Biochemist: The target is the antitoxin SocA-like Panacea domain-containing protein from Akkermansia: MANHTTTQKLCNWFIQQSTTKGRLLTPVKLNHLVILADWWHLHRNGGFLINERAEAWTSGPVLPSIYHEYKDQPPYSAIEHPSRRQPPLEEETDIIPFLEHIWNVYGKYTAQQLGRINTAPDSPWHQVQGRHGEAEHQQITREHVEAYFQSLTD

The starting minibinder is: MESIRELQKKVFLAFLETNGDLDKVISLFLKAGLMTKEQEKEIRKKMKIIKKDYKIIKKILKKLE

Predicted starting complex, target first:
Amino acid sequence: MANHTTTQKLCNWFIQQSTTKGRLLTPVKLNHLVILADWWHLHRNGGFLINERAEAWTSGPVLPSIYHEYKDQPPYSAIEHPSRRQPPLEEETDIIPFLEHIWNVYGKYTAQQLGRINTAPDSPWHQVQGRHGEAEHQQITREHVEAYFQSLTD
Amino acid sequence: MESIRELQKKVFLAFLETNGDLDKVISLFLKAGLMTKEQEKEIRKKMKIIKKDYKIIKKILKKLE
């Protein structure tokens, strides 16, 4: 059973927000927003929002499907339209208020700022990177994300 | 009069702007006529979980300083 939605449906939702609100959305910013949504969903609801796991890449956590979708796009170029291959997210209406919350908190920040959040020393990405000799493209697991939020609640 | 969902959005954004001071936000909204006393009760219920999240959000956003 899918958790609630797909990486692509979340991407399209965030792209729609950026075009409606006039804020720049690059593939790197999109990657971080979807990751934050997925990790917060785990914390709030006890389960991931999407079936894909972020991986610990050299520069930060990456959802591989987002990387591959946009790898041929020029750097710093905005994503201008949603993918037409996916149905709209409204069929999963229970998560829309949650996603609006994520956008309201994080949508104003740049890709660099969101990257600083997601690569901070206490981040799930850094916990994977802190295991010497094992960091290359490893999945960031439920346990890493749960430990992260537990450390923030103390 | 706006729906409770739209009112909650406005309260949440103001809550972030006031560094998480929900009482201040509600006082301002009541004074400005933007919220009724009946709406206050429901808004406080809806904001309870967001208030818990605010401490975590604040710690996360502090990494940008």
């Amino acid at each position: 059973m899918a958790n609630h939605t797909t990486t692509q449906k979340l991407c399209n939702w965030f792209i729609q927000q950026s075009t409606t609100k006039g804020r720049l959305l690059t593939p790197v910013k999109l990657n971080h927003l979807v990751i934050l949504a997925d990790w917060w969903h785990l914390h709030r609801n006890g389960g991931f929002l999407i079936n894909e796991r972020a991986e610990a890449w050299t520069s930060g956590p990456v959802l591989p499907s987002i990387y591959h979708e946009y790898k041929d796009q020029p750097p710093y170029s905005a994503i201008e339209h949603p993918s037409r291959r996916q149905p709209p997210l409204e069929e999963e209406t229970d998560i829309i208020p949650f996603l609006e919350h994520i956008w309201n908190v994080y949508g104003k920040y740049t890709a660099q700022q969101l990257g600083r959040i997601n690569t901070a020393p206490d981040s799930p990405w850094h916990q994977v990177q802190g295991r010497h000799g094992e960091a290359e493209h490893q999945q960031i697991t439920r346990e890493h994300v749960e430990a992260y939020f537990q450390s923030l609640t103390d | 009069m706006e729906s409770i969902r739209e009112l909650q959005k406005k309260v949440f954004l103001a809550f972030l702007e006031t560094n998480g001071d929900l009482d201040k936000v509600i006082s301002l909204f009541l004074k400005a006529g933007l919220m009724t006393k009946e709406q206050e009760k429901e808004i406080r219920k809806k904001m309870k979980i967001i208030k818990k999240d605010y401490k975590i959000i604040k710690k996360i956003l502090k990494k940008l300083e």

Structural biologist: All structures and effects on binding here are a model's predictions, presumably reasonable but not measured.

Biochemist: Could you check whether Q8E+I50H+L64I gives the target a stronger partner than the starting binder?

Structural biologist: Yes, a stronger one is predicted, and this mutant becomes the current lead. In binder helix 3, I50 only grazes target R44, whereas H50 hydrogen-bonds to it and rests against target H101. I64 keeps leucine's packing against target Y109, Q113 and I117, and meets R116 through a backbone hydrogen bond. Position 8, in helix 1, has no lasting target contact either way. A polar histidine plausibly suits its polar neighbours, but this mutant alone cannot assign the credit.

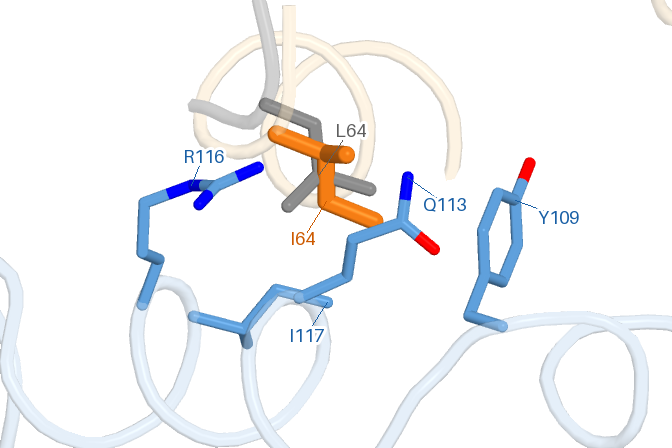
L64I beside target Y109, Q113, R116 and I117, with the old side chain gray, the new one orange and the target's residues blue. Dashes in these pictures mark polar contacts in a single prediction; the discussion ignores those that don't recur across predictions.

Biochemist: Is it true that K51E+I57Y would leave binding unaffected?

Structural biologist: Yes, predicted binding is essentially unaffected, so the lead stays. Neither residue at 51 engages the target. In helix 3, I57 lies against target W40 and V105. Tyrosine keeps W40, trades V105 for H101, and hydrogen-bonds to target R44 and H101. Those new bonds bring no net gain in this pairing.

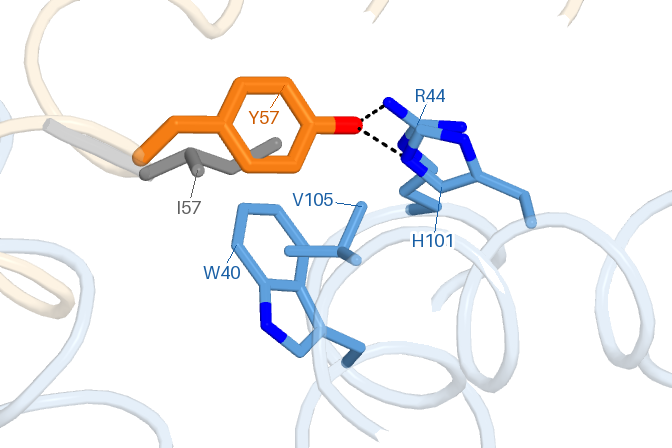
I57Y with target W40, R44, H101 and V105.

Biochemist: How would you characterise the effect of R5K?

Structural biologist: Neutral: modelled binding is unaltered, and R5 stays. Either side chain reaches from helix 1 to form a salt bridge with target E100, so the two positive charges seem interchangeable. Binder H50 loses its hydrogen bond to target R44 at no evident cost.

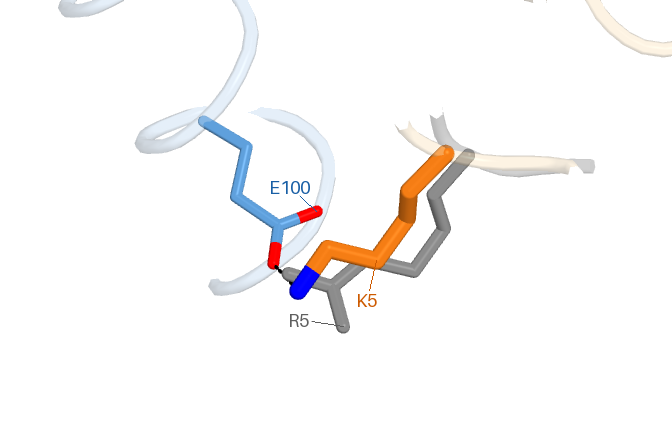
R5K with target E100.

Biochemist: Describe the change in predicted affinity from D53F+I56N.

Structural biologist: Predicted affinity falls sharply, and the mutant is dropped. In the lead's helix 3, D53 sits against target W40, hydrogen-bonds to H43 and forms a salt bridge with R44. Binder I56 nestles among target W40, H43, F149 and L152. The mutant cannot be placed reliably, so its contacts are unknown. Removing the charge at 53 or putting a polar amide into a largely hydrophobic patch could each be responsible.

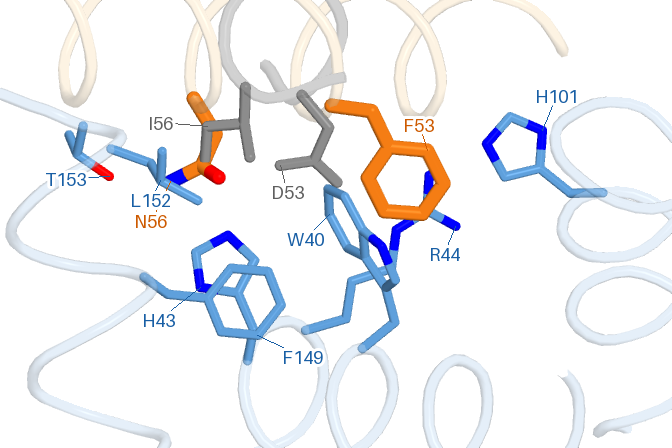
D53F+I56N laid onto the lead's pose, with target W40, H43, R44, F149 and L152.

Biochemist: Explain what I64L does to binding.

Structural biologist: It leaves computed binding about the same, so I64 remains. Both isomers cover target Y109, Q113 and I117, although leucine lacks the backbone hydrogen bond to R116. Since this reverts L64I alone, the earlier gain probably comes from I50H or Q8E, and the contacts point toward I50H.

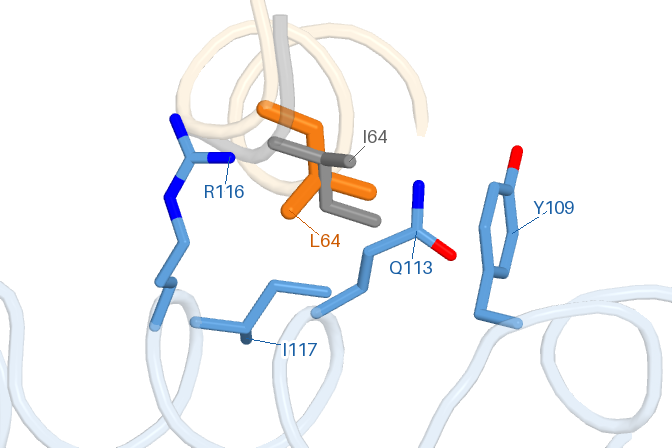
I64L with target Y109, Q113, R116 and I117.

Biochemist: Assume I60M is introduced. Is binding predicted to drop?

Structural biologist: No, it is predicted to stay level, and the lead keeps I60. This helix 3 residue sits among target W40, Y106, I117 and L152. The longer methionine also reaches target Y148 and F149. Perhaps the cost of ordering its flexible chain offsets the extra packing.

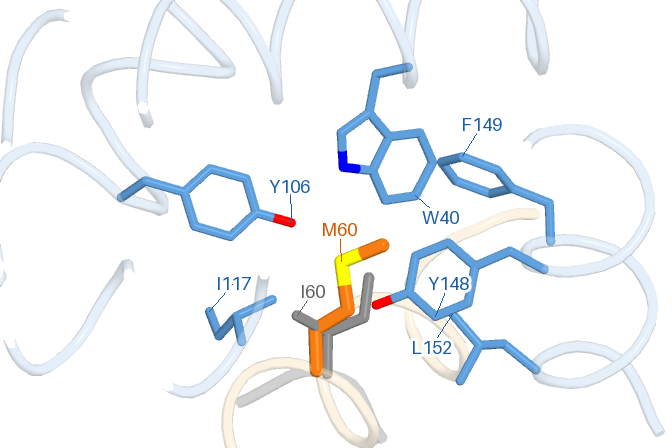
I60M with target W40, Y106, I117, Y148, F149 and L152.

Biochemist: Does I56E give the target a stronger partner than the current lead?

Structural biologist: No, a far weaker one is predicted, so I56 stays. Glutamate still touches target W40 and L152 but gives up H43 and F149, and binder D53 loses its hydrogen bond to target H43. Burying a charge among aromatic and aliphatic side chains is costly, so this single substitution suggests that 56 needs a hydrophobic residue.

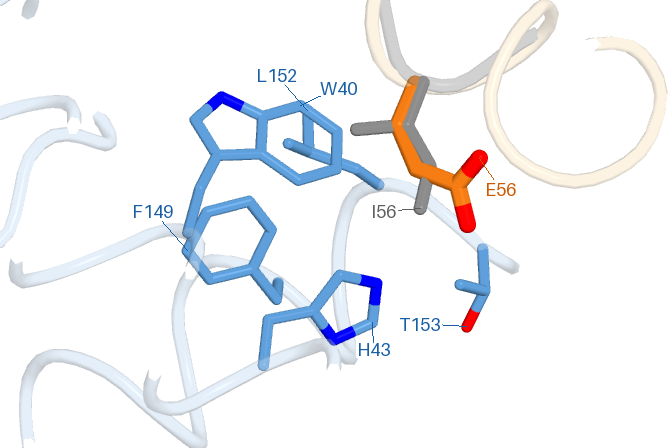
I56E with target W40, H43, F149, L152 and T153.

Biochemist: Would D53I+K63F leave binding unaffected?

Structural biologist: No, binding is expected to drop steeply, and neither is kept. In the lead, K63, near the end of helix 3, forms a salt bridge with target D122, hydrogen-bonds to Y148 and lies along I117 and A120. Binder D53 pairs with target R44. The mutant has no dependable bound arrangement. Hydrophobic replacements can make neither salt bridge, a likely explanation, though their separate effects are unknown.

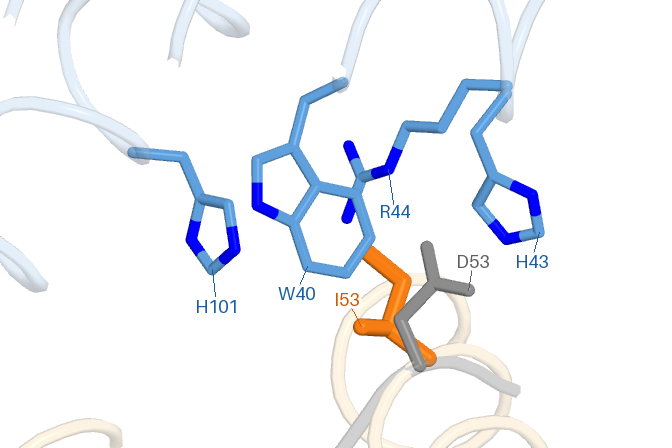
D53I laid onto the lead's pose, with target W40, H43, R44 and H101.

Biochemist: Characterise the effect of I57V on binding.

Structural biologist: Favourable: predicted binding improves, making this the current lead. Valine, one carbon smaller, keeps target W40 and lets go of V105. In binder helix 1, K9 leaves target N104 and the like-charged R23 to form a salt bridge with E100, while binder F12 and I13's predecessor L13 gain contact with target N104. Valine may let helix 1 settle better. Size alone cannot explain it, since the mutant carrying the bulkier tyrosine comes out level with isoleucine.

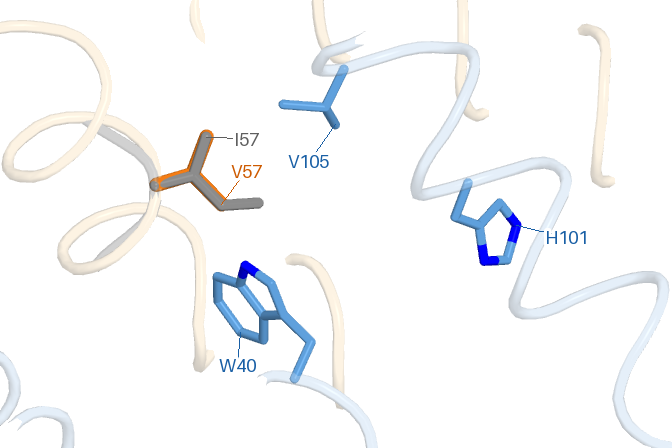
I57V with target W40, H101 and V105.

Biochemist: How does predicted affinity change with L13I+K55P?

Structural biologist: Predicted affinity rises, and both substitutions join the lead. In helix 1, residue 13 touches target N104 as either isomer. In helix 3, neither lysine nor proline at 55 holds a target contact, and proline usually strains a helix. The contacts do not explain this gain, and neither substitution can claim it alone.

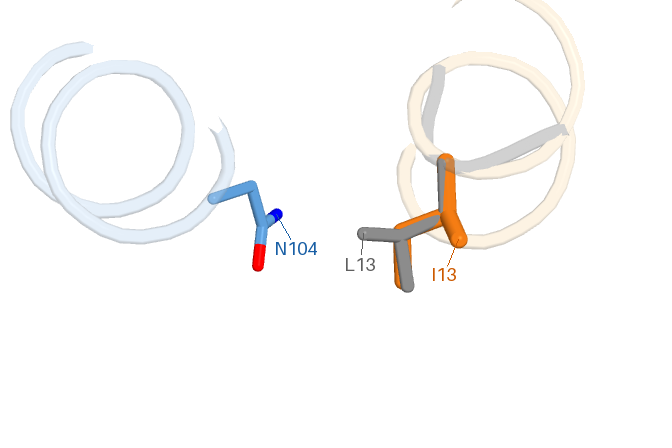
L13I with target N104.

Biochemist: What does T18S do to binding?

Structural biologist: It leaves modelled binding unchanged, so T18 stays. Neither side chain at this helix 1 position consistently reaches the target. Binder K9 loses some packing against target E100, apparently harmlessly.

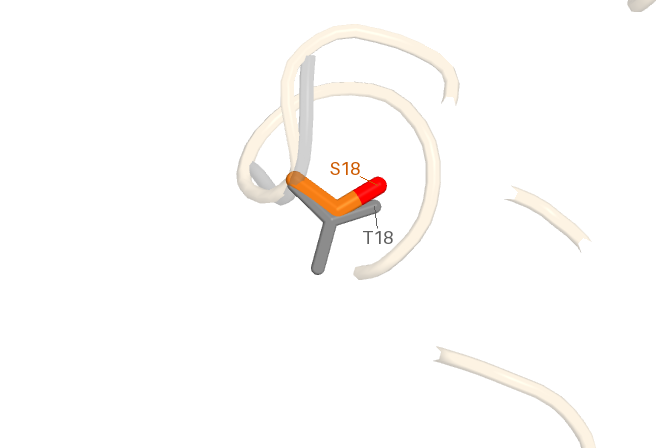
T18S, with no target residue close enough to be drawn.

Biochemist: Suppose R5Y+D53Q is introduced. Is binding predicted to drop?

Structural biologist: Yes, it is predicted to drop a long way, and the lead stands. The substitutions remove the charges behind binder R5's salt bridge to target E100 and binder D53's to target R44. The mutant's placement is too uncertain to read new contacts. Glutamine can still hydrogen-bond, so polarity alone may not suffice at 53, but R5Y could share the blame.

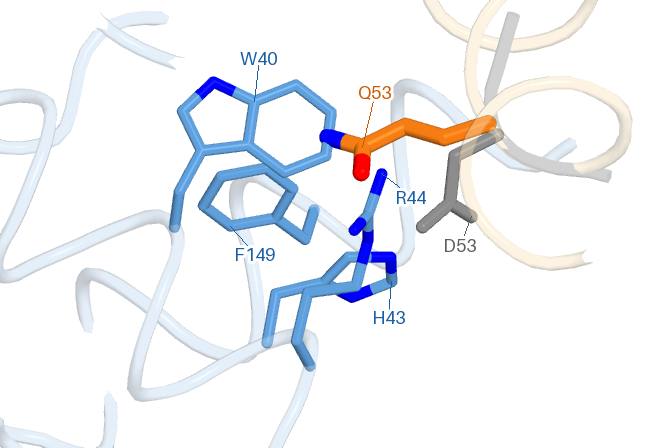
D53Q laid onto the lead's pose, with target W40, H43, R44 and F149.

Biochemist: Could you check whether K9N+F12T+H50L makes a stronger partner than the current lead?

Structural biologist: No, it is predicted to be weaker and is set aside. N9 exchanges lysine's salt bridge with target E100 for a hydrogen bond to N104. Binder F12 spans target H101, N104 and V105, whereas T12 reaches only N104. L50 loses histidine's hydrogen bonds to target R44 and H101, merely brushing H101 and V105. Any of these losses could matter, and a new hydrogen bond from binder E8 to target H101 apparently fails to compensate.

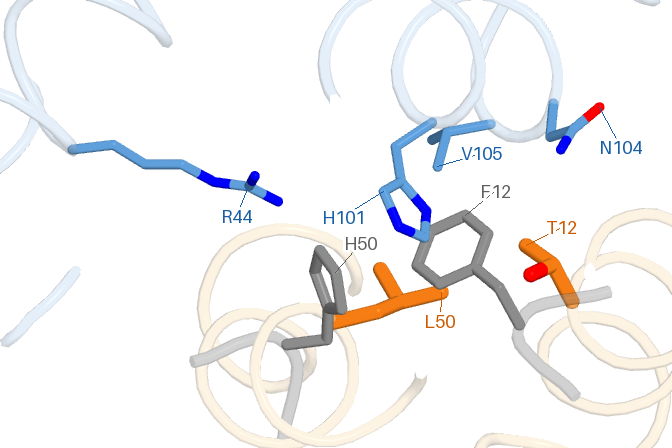
F12T+H50L with target R44, H101, N104 and V105.

Biochemist: Is it true that F12Y+H50E would leave binding unaffected?

Structural biologist: Yes, essentially unaffected in the prediction, so the lead is unchanged. Y12 covers target H101, N104 and V105 as phenylalanine does. E50 forms a salt bridge with target R44 and keeps the hydrogen bond to H101. Preserving a ring at 12 and a polar partner at 50 seems to be enough.

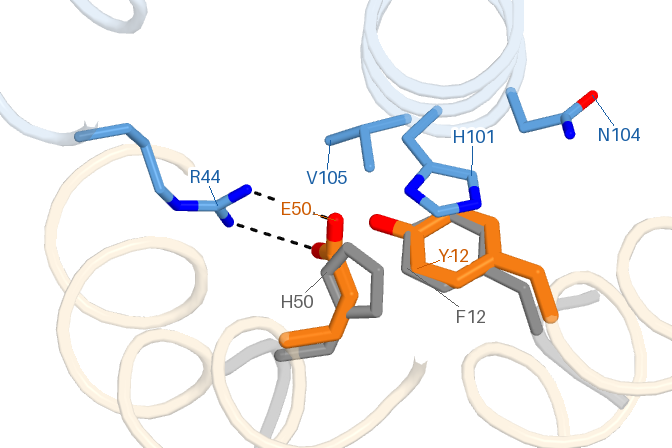
F12Y+H50E with target R44, H101, N104 and V105.

Biochemist: How would you characterise F12L?

Structural biologist: Unfavourable: computed binding suffers, and F12 stays. Leucine retains target H101 but loses N104 and V105. Binder I13 and L16 also come away from target N104, and binder H50 loses its hydrogen bond to target R44. Together with the tyrosine and threonine mutants, this suggests that 12 needs a broad aromatic face as well as hydrophobicity.

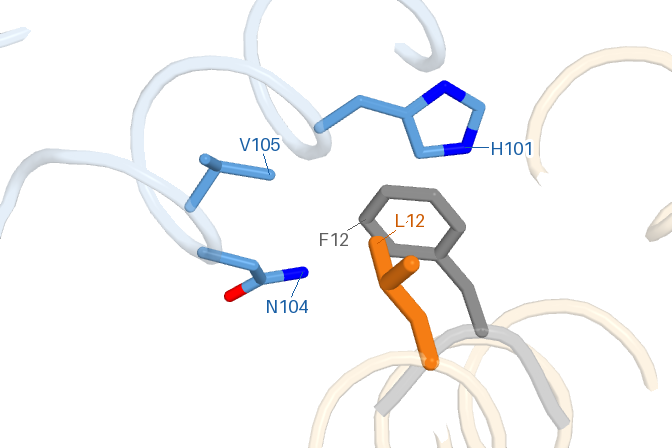
F12L with target H101, N104 and V105.

Biochemist: Describe the change in predicted affinity from E2L+D53L+V57Y.

Structural biologist: Predicted affinity falls greatly, and none is carried forward. Position 2, in a loop, has no stable target contact before or after. L53 and Y57 both still touch target W40, but leucine loses aspartate's hydrogen bond to target H43 and salt bridge with R44. Binder H50's bond to R44 also goes. Losing D53 is the likeliest cause, though giving up V57 may contribute.

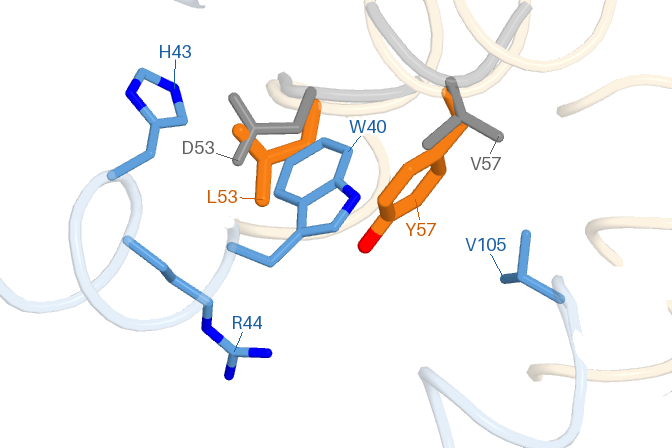
D53L+V57Y with target W40, H43, R44 and V105.

Biochemist: Which design is best overall?

Structural biologist: The one carrying Q8E+L13I+I50H+K55P+I57V+L64I. It is predicted to bind far better than the starting binder, with a confidently modelled interface. Its sequence is: MESIRELEKKVFIAFLETNGDLDKVISLFLKAGLMTKEQEKEIRKKMKIHKKDYPIVKKILKKIE

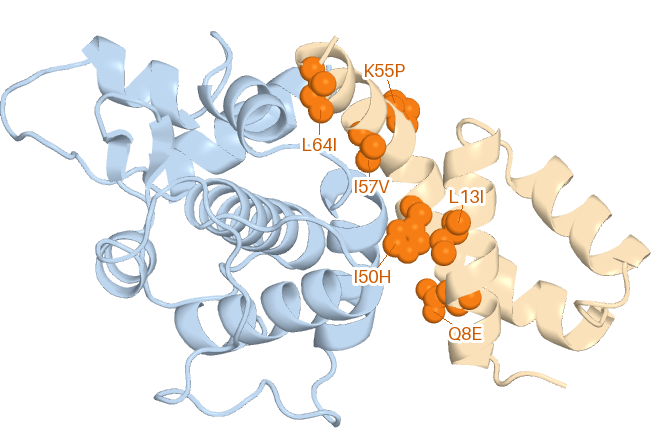
The whole final complex, with the target pale blue, the binder pale orange and the side chains that differ from the start as orange spheres.

Biochemist: What does this target want from a binder?

Structural biologist: The predictions favour a hydrophobic face on helix 3. Binder I56, V57 and I60 gather around target W40, with 56 also reaching F149 and L152, while binder L61 and I64 cover the region around target Y109. Valine does best of the residues tried at 57, methionine is tolerated at 60, and leucine at 64.

Around that face, they favour matched polar partners: aspartate at 53 for target H43 and R44, and histidine or perhaps glutamate at 50 for target R44 and H101. Binder K63 pairs with target D122. On helix 1, they favour an aromatic ring at 12 across target H101, N104 and V105, and positive charges at 5 and 9 facing target E100.

They argue against glutamate, and probably other polar residues, at 56, and against losing the ring at 12. They also warn against replacing D53: every mutant lacking it is predicted to bind far worse, although each carries another substitution too.